# Substitutions in an antibody against a DUF222 protein

The target is a DUF222 domain-containing protein from Actinomycetes: MTRFGDRDRSLEELERDCWPAPLGVETRLMATARELRRKPLGGLTVEDMRLLIGQDVGLAHLLPLAVEVLRSDPLAKGDMYEGDLLSAVLTRSAEVWGESPELRREVRLIVSELAEVPPALKRQVEGFLAL

The starting binder is an antibody Fv: VH: QVQLQESGPGLVKPSQTLSLTCSFSGFGPLKNDAFIGWIRQPSGKGLEWLAHIDDEDIKYYNPSLKSRLTISKDTSKNQVSLKITSVTAADTAVYFCAHLNIFKRNFDYWGQGTLVTVSS VL: DIQMTQSTSSLSASVGDRVTITCRASQSVSSLLNWYQQKPGKAVKLLIYYASKLKSGVPSRFSGSGSGTDYTLTISSLQQEDFATYFCQQTYSFPPTFGQGTKLEIK

Folding the sequences together gives this model.
Amino acid sequence: MTRFGDRDRSLEELERDCWPAPLGVETRLMATARELRRKPLGGLTVEDMRLLIGQDVGLAHLLPLAVEVLRSDPLAKGDMYEGDLLSAVLTRSAEVWGESPELRREVRLIVSELAEVPPALKRQVEGFLAL
Amino acid sequence: QVQLQESGPGLVKPSQTLSLTCSFSGFGPLKNDAFIGWIRQPSGKGLEWLAHIDDEDIKYYNPSLKSRLTISKDTSKNQVSLKITSVTAADTAVYFCAHLNIFKRNFDYWGQGTLVTVSS
Amino acid sequence: DIQMTQSTSSLSASVGDRVTITCRASQSVSSLLNWYQQKPGKAVKLLIYYASKLKSGVPSRFSGSGSGTDYTLTISSLQQEDFATYFCQQTYSFPPTFGQGTKLEIK
């Protein structure tokens, strides 16, 4: 029961940010992300978090939730491949980690305890550890 | 980890076609679906948006230049290319590629730019 | 097309000063207004989006305000590294357009 106050609220509510109508044709990615921002945080799946984190959406609220999942299942899978949530987390920019040094440390520990790094994640692990 | 790098010819003669390539990386696992746009800056002048392309290959062009611009993506190489036909001295500029954050409507990451000079 | 006008092309200020840079749109852009910093030979950096929201990693001395047609970027205590050219940009209407820039020179 971590962060119970936030689990009933959506990213749109927590960020106080209602996205404007698309400038042009709305792609499926744009429509999906807009819909997911209106979902309560407690209802977001691994795939939902993977998608949003990969697009730099809602990081302040989603990175802590993703790290919770990754502590117990470092290779948690959304709809793409084994470890795709971890991959979305590992590929955030240095600026994101500069603002969240405790999460950066937690992700380092998660990565250091992997028995075997899937080949698809090798470069991303190396890139993250070089930060 | 997000990196963008422009490459271009440096010098192009008037009436020729200017070709630019943006190589990008670090956008994560979903796909090679960085939304990449092109912006230029003539010497001592302001910035002008030229074009961008999305993850469904929908292309957006500056209306004032649309007949001369072609943007394309090669997902196998993580590259976005821009062609400008029938160039003149007015096309001399530093050309930047940049990532478009389609959700927040801003260009949040830019390359360092490449100078293209149009001269006889 | 929406024209973006930065009435001041250059400003001089000292380290520690409060600096305000203005931007006017030819019609309302409903706070869909971005601020960018450009230094010679370097990649352009996004500072502010939605008129007032600070991009992650940008120092808190930067702030944005305004609505409708009139917007400002404020640097509350100017630092040596803030010497740069600053551009506004609207993304309310297609095509996105930029102001011509304001060069900030440190005395």

Binder residues carry a VH or VL label and are numbered sequentially along each chain; unlabelled residues belong to the target. The site centres on a loop running from Asp17 through Trp19, Pro20 and Leu23 to Thr27, and on the following helix, which presents Leu29 and Met30. CDR-H2 and CDR-H3 cover this stretch, CDR-H1 reaches toward Tyr81, and CDR-L2 meets Asp17 and Glu99.

All structures and outcomes here come from computation, not from laboratory measurement. Each round alters the template, meaning the best design so far, and is compared with it.

## Around the target's Pro20 and Met30

What happens with tryptophan in place of VH Ile102?

The modelled interaction gets weaker, and the template stays. In CDR-H3, the isoleucine rests against Met30 of the target helix. The variant cannot be placed reliably on the target, so its contacts are unknown. One plausible reading is that the broad indole ring needs more room than this spot offers.

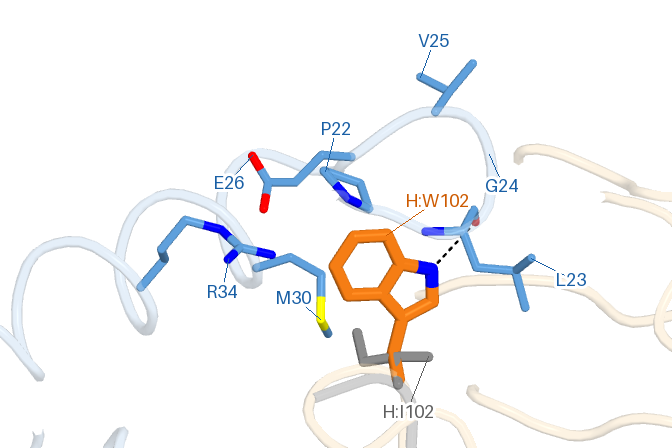
Tryptophan in place of VH Ile102 near the target's Leu23, Met30 and Arg34, with the old side chain gray, the new one orange and target residues blue. The close-ups each come from a single predicted structure, whose polar contacts are dashed; the discussion ignores those that don't recur across predictions.

How does isoleucine fare in place of VL Leu32?

Predicted binding is about the same, and the template keeps its leucine. Either side chain at this CDR-L1 position lies against Pro20, as might be expected of two hydrophobic isomers meeting a proline ring. Elsewhere, VH Phe103 loses touch with Val57 at no evident net cost.

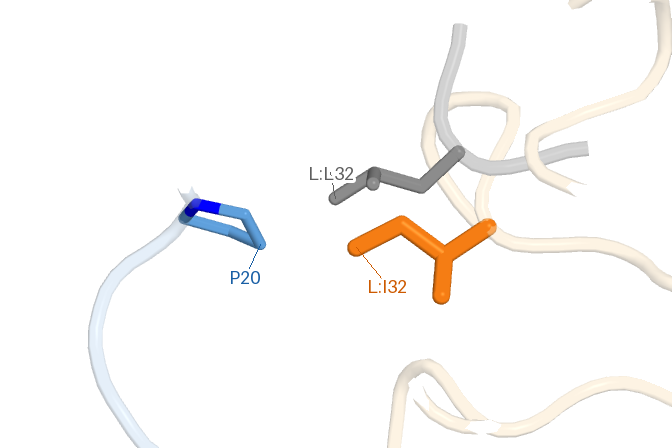
Isoleucine in place of VL Leu32, beside the target's Pro20.

What follows from tyrosine in place of VH Ile58 together with isoleucine in place of VH Arg105?

The result is a poorer predicted binder, and neither substitution is kept. In the template, VH Ile58 of CDR-H2 contacts Val25, while VH Arg105 of CDR-H3 lies along Pro20 and Leu23 and hydrogen-bonds to the backbone of Ala21. The variant has no trustworthy modelled arrangement. An isoleucine side chain cannot make that hydrogen bond, and tyrosine adds bulk, so either change could be responsible.

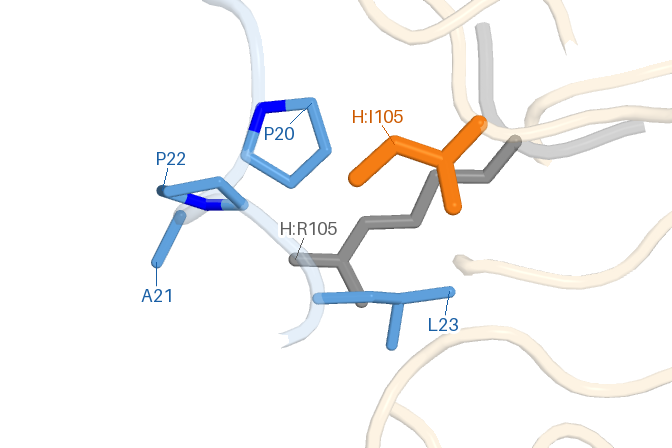
Isoleucine in place of VH Arg105, with the target's Pro20 through Leu23.

What comes of serine in place of VH Asp33 and leucine in place of VH Phe103?

This pair weakens the modelled interaction and is dropped. VH Asp33 in CDR-H1 only grazes Leu29 and Gln55, whereas VH Phe103 in CDR-H3 nestles among Trp19, Leu29, Met30, Ala33, Gln55 and Val57. The variant's position is too uncertain to give new contacts. Leucine may fill this largely hydrophobic patch less well than an aromatic ring, but the round does not separate its effect from the serine's.

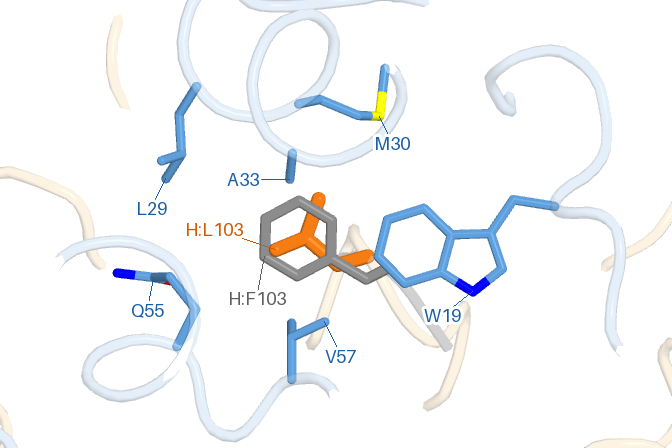
Leucine in place of VH Phe103, among target residues including Trp19, Met30 and Ala33.

## The light chain at Glu99 and Leu23

What is the effect of leucine in place of both VL Ser56 and VL Thr91?

The modelled interaction gets much stronger, and this variant becomes the template. In CDR-L2, the serine's hydrogen bond to Glu99 gives way to leucine packing against Glu95, Val96 and Glu99; even glutamates offer nonpolar carbons along their side chains. In CDR-L3, the threonine scarcely reached Leu23, but the new leucine settles against it.

Elsewhere, VH Phe35 gains contact with Met30, VH Tyr60 meets Gly24, and the backbone of VH Pro29 hydrogen-bonds to Tyr81. VH Phe103 lets go of Leu29 and Val57, and VL Gly57 loses its backbone bond to Glu99. The longer side chains probably close gaps, although neither can be credited alone.

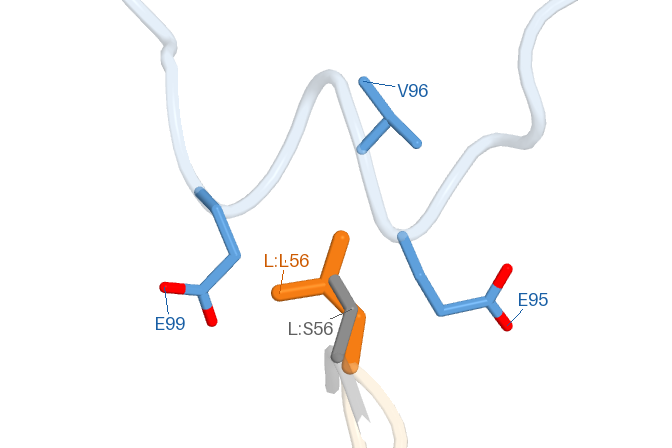
Leucine in place of VL Ser56, with the target's Glu95, Val96 and Glu99.

## CDR-H1 and its heavy-chain neighbours

How does the design respond to threonine in place of VH Pro29 and asparagine in place of VH Asp33?

It becomes a far poorer predicted binder, so the template stands. The proline sat against Arg50, Tyr81, Ser87 and Ala88, with a backbone hydrogen bond to Tyr81; threonine merely brushes Tyr81, Ser87 and Gln124. The aspartate leaned on Leu29 and bonded through its backbone to Gln55, while asparagine retains just a faint contact with Gln55. VH Phe35 also leaves Met30. CDR-H1 seems to loosen, perhaps through losing proline's rigidity, aspartate's charge or both.

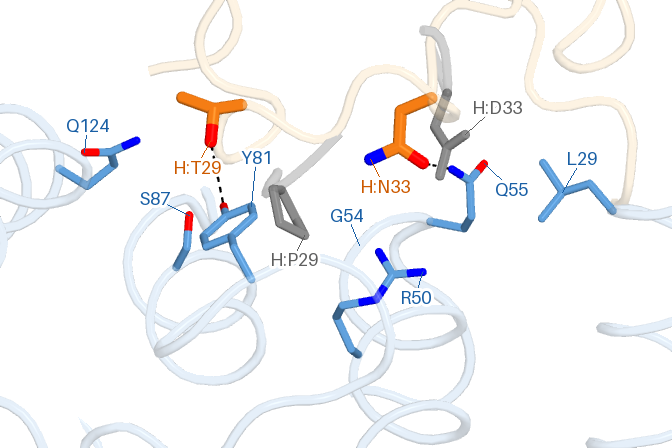
Threonine in place of VH Pro29 and asparagine in place of VH Asp33, near the target's Leu29, Gln55, Tyr81 and Ser87.

What about methionine in place of VH Leu30, with asparagine in place of VH Asp54?

Predicted binding weakens sharply, and both are discarded. The CDR-H1 leucine contacts Arg50 and Met80, but methionine finds no lasting partner. In CDR-H2, the aspartate lightly touches Thr27 and Met30, and asparagine skims Thr27 alone. Hydrogen bonds between VH Pro29 and Tyr81 and between VH Asp55 and Thr27 also disappear, though VL Tyr50 gains contact with Asp17. Either original residue may help position its neighbour.

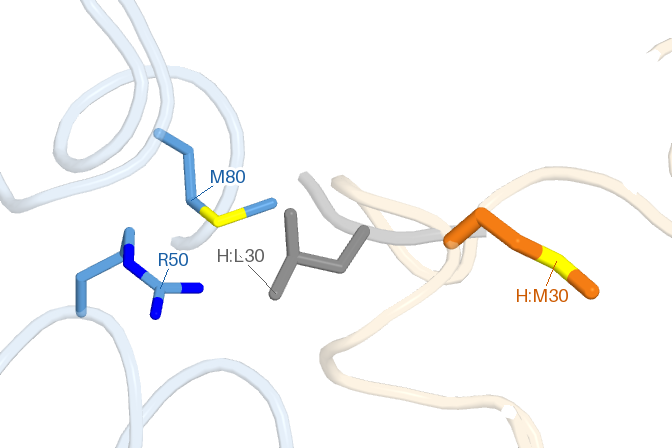
Methionine in place of VH Leu30, with the target's Arg50 and Met80.

Where do serine in place of VH Gly28 and glutamine in place of VH Arg105 leave the design?

They make it a poorer predicted binder, and the template is unchanged. Glutamine reproduces the arginine's packing against Pro20 and Leu23 and its bond to the Ala21 backbone. In CDR-H1, the glycine's glancing contacts around Thr91 and Arg92 become equally slight serine contacts with Gly54 and Gln55. VH Pro29 loses its bond to Tyr81, while other packing is both gained and lost. The contacts do not settle the cause, which could be an altered loop shape or the missing positive charge.

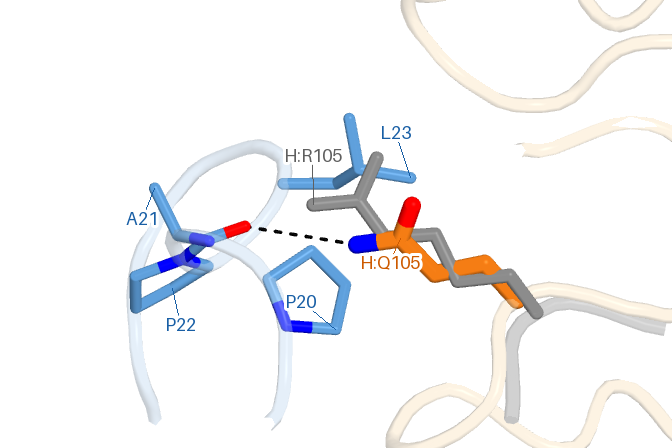
Glutamine in place of VH Arg105, alongside the target's Pro20 through Leu23.

What results from threonine in place of VH Asp33 plus tyrosine in place of VH Asp55?

A much weaker modelled interaction results, and neither is carried forward. In the template, VH Asp33 engages Leu29 and Gln55, and VH Asp55 of CDR-H2 hydrogen-bonds to Thr27 while touching Leu29. No dependable structure emerges for the variant complex. The pair removes two negative charges and puts a large ring where a short polar group fitted, any of which might matter.

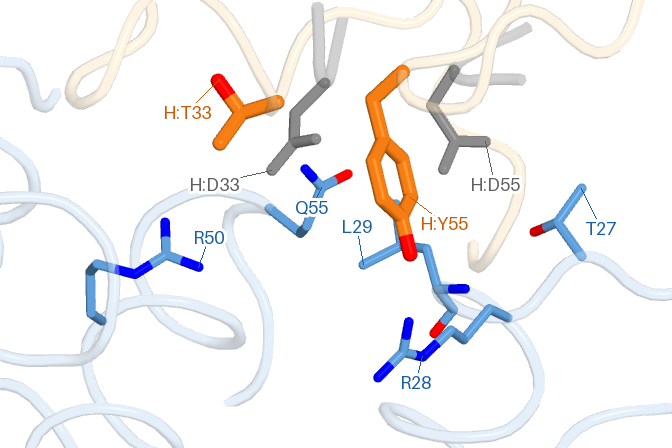
Tyrosine in place of VH Asp55 and threonine in place of VH Asp33, near the target's Thr27, Leu29 and Gln55.

What does arginine do in place of VH Phe27?

It gives a better predicted binder, which becomes the template. The CDR-H1 phenylalanine made only marginal contact with Gly54 and Arg92. Arginine hydrogen-bonds to the backbones of Leu90 and Arg92 and lies against Thr91. Its long reach and multiple donors probably suit backbone carbonyls, to which a phenyl ring offers little.

The antibody also shifts on the target. The backbone of VH Gly28 now bonds to Thr91 and Arg92, and VH Pro29 trades Tyr81 and Ala88 for Asp56. The gain belongs to this one substitution, but may arise partly through that rearrangement.

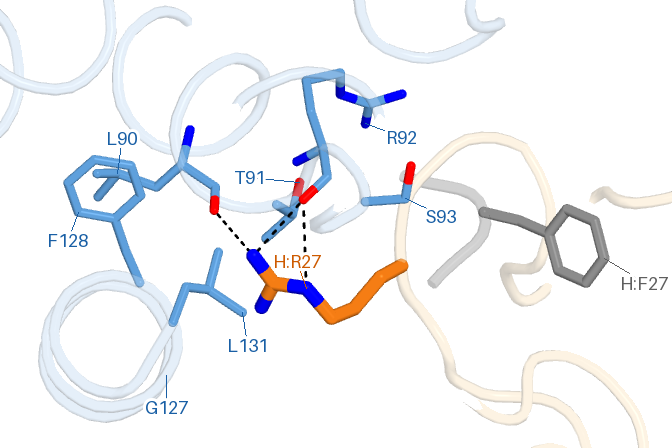
Arginine in place of VH Phe27, with the old binder laid onto the new pose, near the target's Leu90, Thr91, Arg92 and Leu131.

## CDR-L2 at Arg16 and Glu99

How do arginine in place of VL Lys53 and lysine in place of VL Leu56 compare with the template?

The modelled interaction gets stronger, and both enter the template. VL Lys53 hovered at the edge of Glu15, Arg16 and Asp17, whereas arginine forms a hydrogen bond with the Arg16 backbone. At VL position 56, packing against Glu99 becomes a salt bridge. Lysine plausibly keeps leucine's advantage in reach over serine while adding a complementary charge, but each substitution's share is unknown.

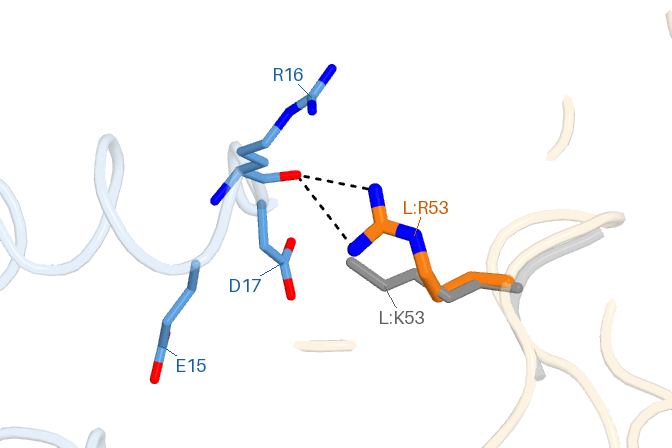
Arginine in place of VL Lys53, beside the target's Glu15, Arg16 and Asp17.

## The heavy chain at Thr27, Trp19 and Thr91

What happens with glycine in place of VH Asp54 and asparagine in place of VH Asp55?

The variant is a far poorer predicted binder and is set aside. VH Asp55 bonded to Thr27 and fitted against Thr27, Leu29 and Met30; asparagine hardly reaches Thr27. Glycine loses the little contact VH Asp54 had. Hydrogen bonds from VH Glu56 to Arg28 and from VH Gly28 to Arg92 vanish too. Since asparagine is close to aspartate in size, lost charge or glycine's flexibility seems a likelier cause than crowding.

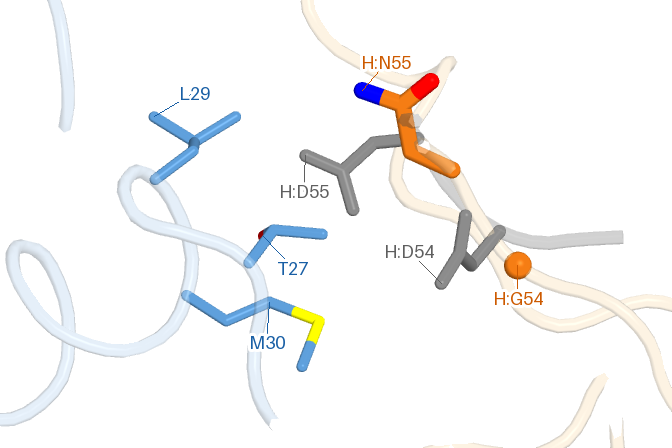
Asparagine in place of VH Asp55 and glycine in place of VH Asp54, with the target's Thr27, Leu29 and Met30.

How does arginine in place of VH Pro29 fare when combined with leucine in place of VH Phe103?

Together they greatly weaken the modelled interaction, and the template holds. The proline had rested on Asp56, and the phenylalanine on Trp19, Met30 and Ala33. The variant cannot be positioned with confidence, so nothing shows that arginine pairs with Asp56. Both rounds with leucine at VH position 103 lose ground, which suggests the ring matters, but each includes another substitution.

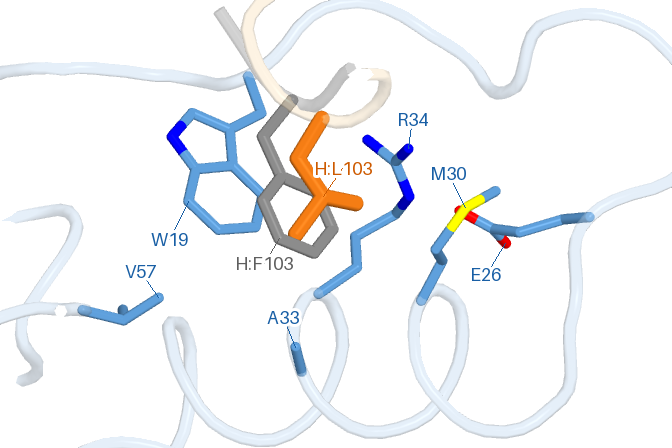
Leucine in place of VH Phe103, near the target's Trp19, Met30, Ala33 and Arg34.

What is the effect of leucine in place of VH Arg27?

Predicted binding becomes much weaker, so the arginine stays. It bonds to the backbones of Leu90 and Arg92 and lies against Thr91 and Leu131. The leucine variant has no reliable placement, but its side chain cannot donate those hydrogen bonds. With phenylalanine and leucine both trailing arginine, hydrophobic bulk alone appears insufficient here.

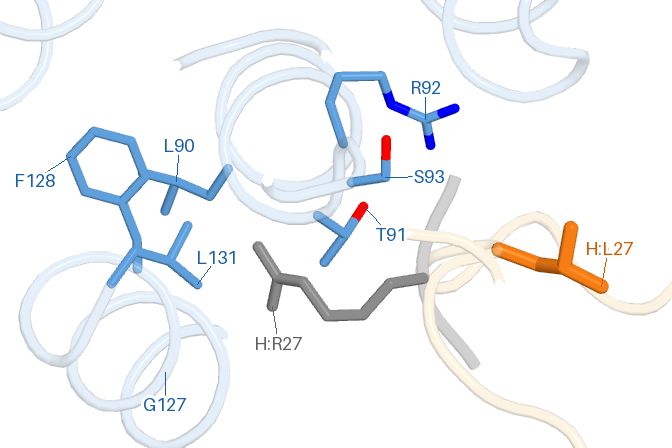
Leucine in place of VH Arg27, with the variant laid onto the template's pose, near the target's Leu90, Thr91, Arg92 and Leu131.

## The whole interface

The best design overall is: VH: QVQLQESGPGLVKPSQTLSLTCSFSGRGPLKNDAFIGWIRQPSGKGLEWLAHIDDEDIKYYNPSLKSRLTISKDTSKNQVSLKITSVTAADTAVYFCAHLNIFKRNFDYWGQGTLVTVSS VL: DIQMTQSTSSLSASVGDRVTITCRASQSVSSLLNWYQQKPGKAVKLLIYYASRLKKGVPSRFSGSGSGTDYTLTISSLQQEDFATYFCQQLYSFPPTFGQGTKLEIK

It carries arginine in place of VH Phe27, arginine in place of VL Lys53, lysine in place of VL Ser56 and leucine in place of VL Thr91. It is a far better predicted binder than the start, and its interface is modelled with confidence.

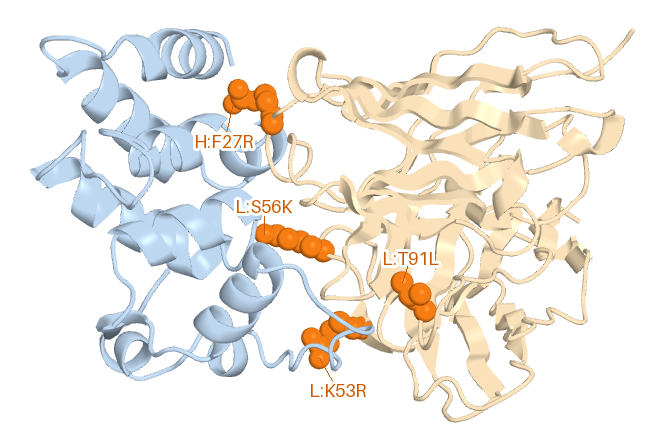
The final complex, with the target pale blue, the binder pale orange and side chains that differ from the start as orange spheres.

The predictions favor a hydrophobic centre: aromatic VH Phe103 against Trp19, Met30 and Ala33, VH Ile102 and VH Phe35 against Met30, VL Leu91 against Leu23, and leucine or isoleucine at VL position 32 against Pro20. Around it, they favor long, positively charged side chains. VH Arg27, VH Arg105 and VL Arg53 reach the target's backbone, while VL Lys56 and VH Lys104 pair with Glu99 and Asp17. Among these charged residues, only VH Arg27 is supported by single substitutions.

The predictions also favor keeping VH Gly28, VH Pro29 and VH Leu30, and the short acidic side chains at VH positions 33, 54 and 55, though that evidence comes from paired changes. They argue against tryptophan at VH position 102, a nonpolar side chain at VH position 27 and, less certainly, giving up the aromatic ring at VH position 103.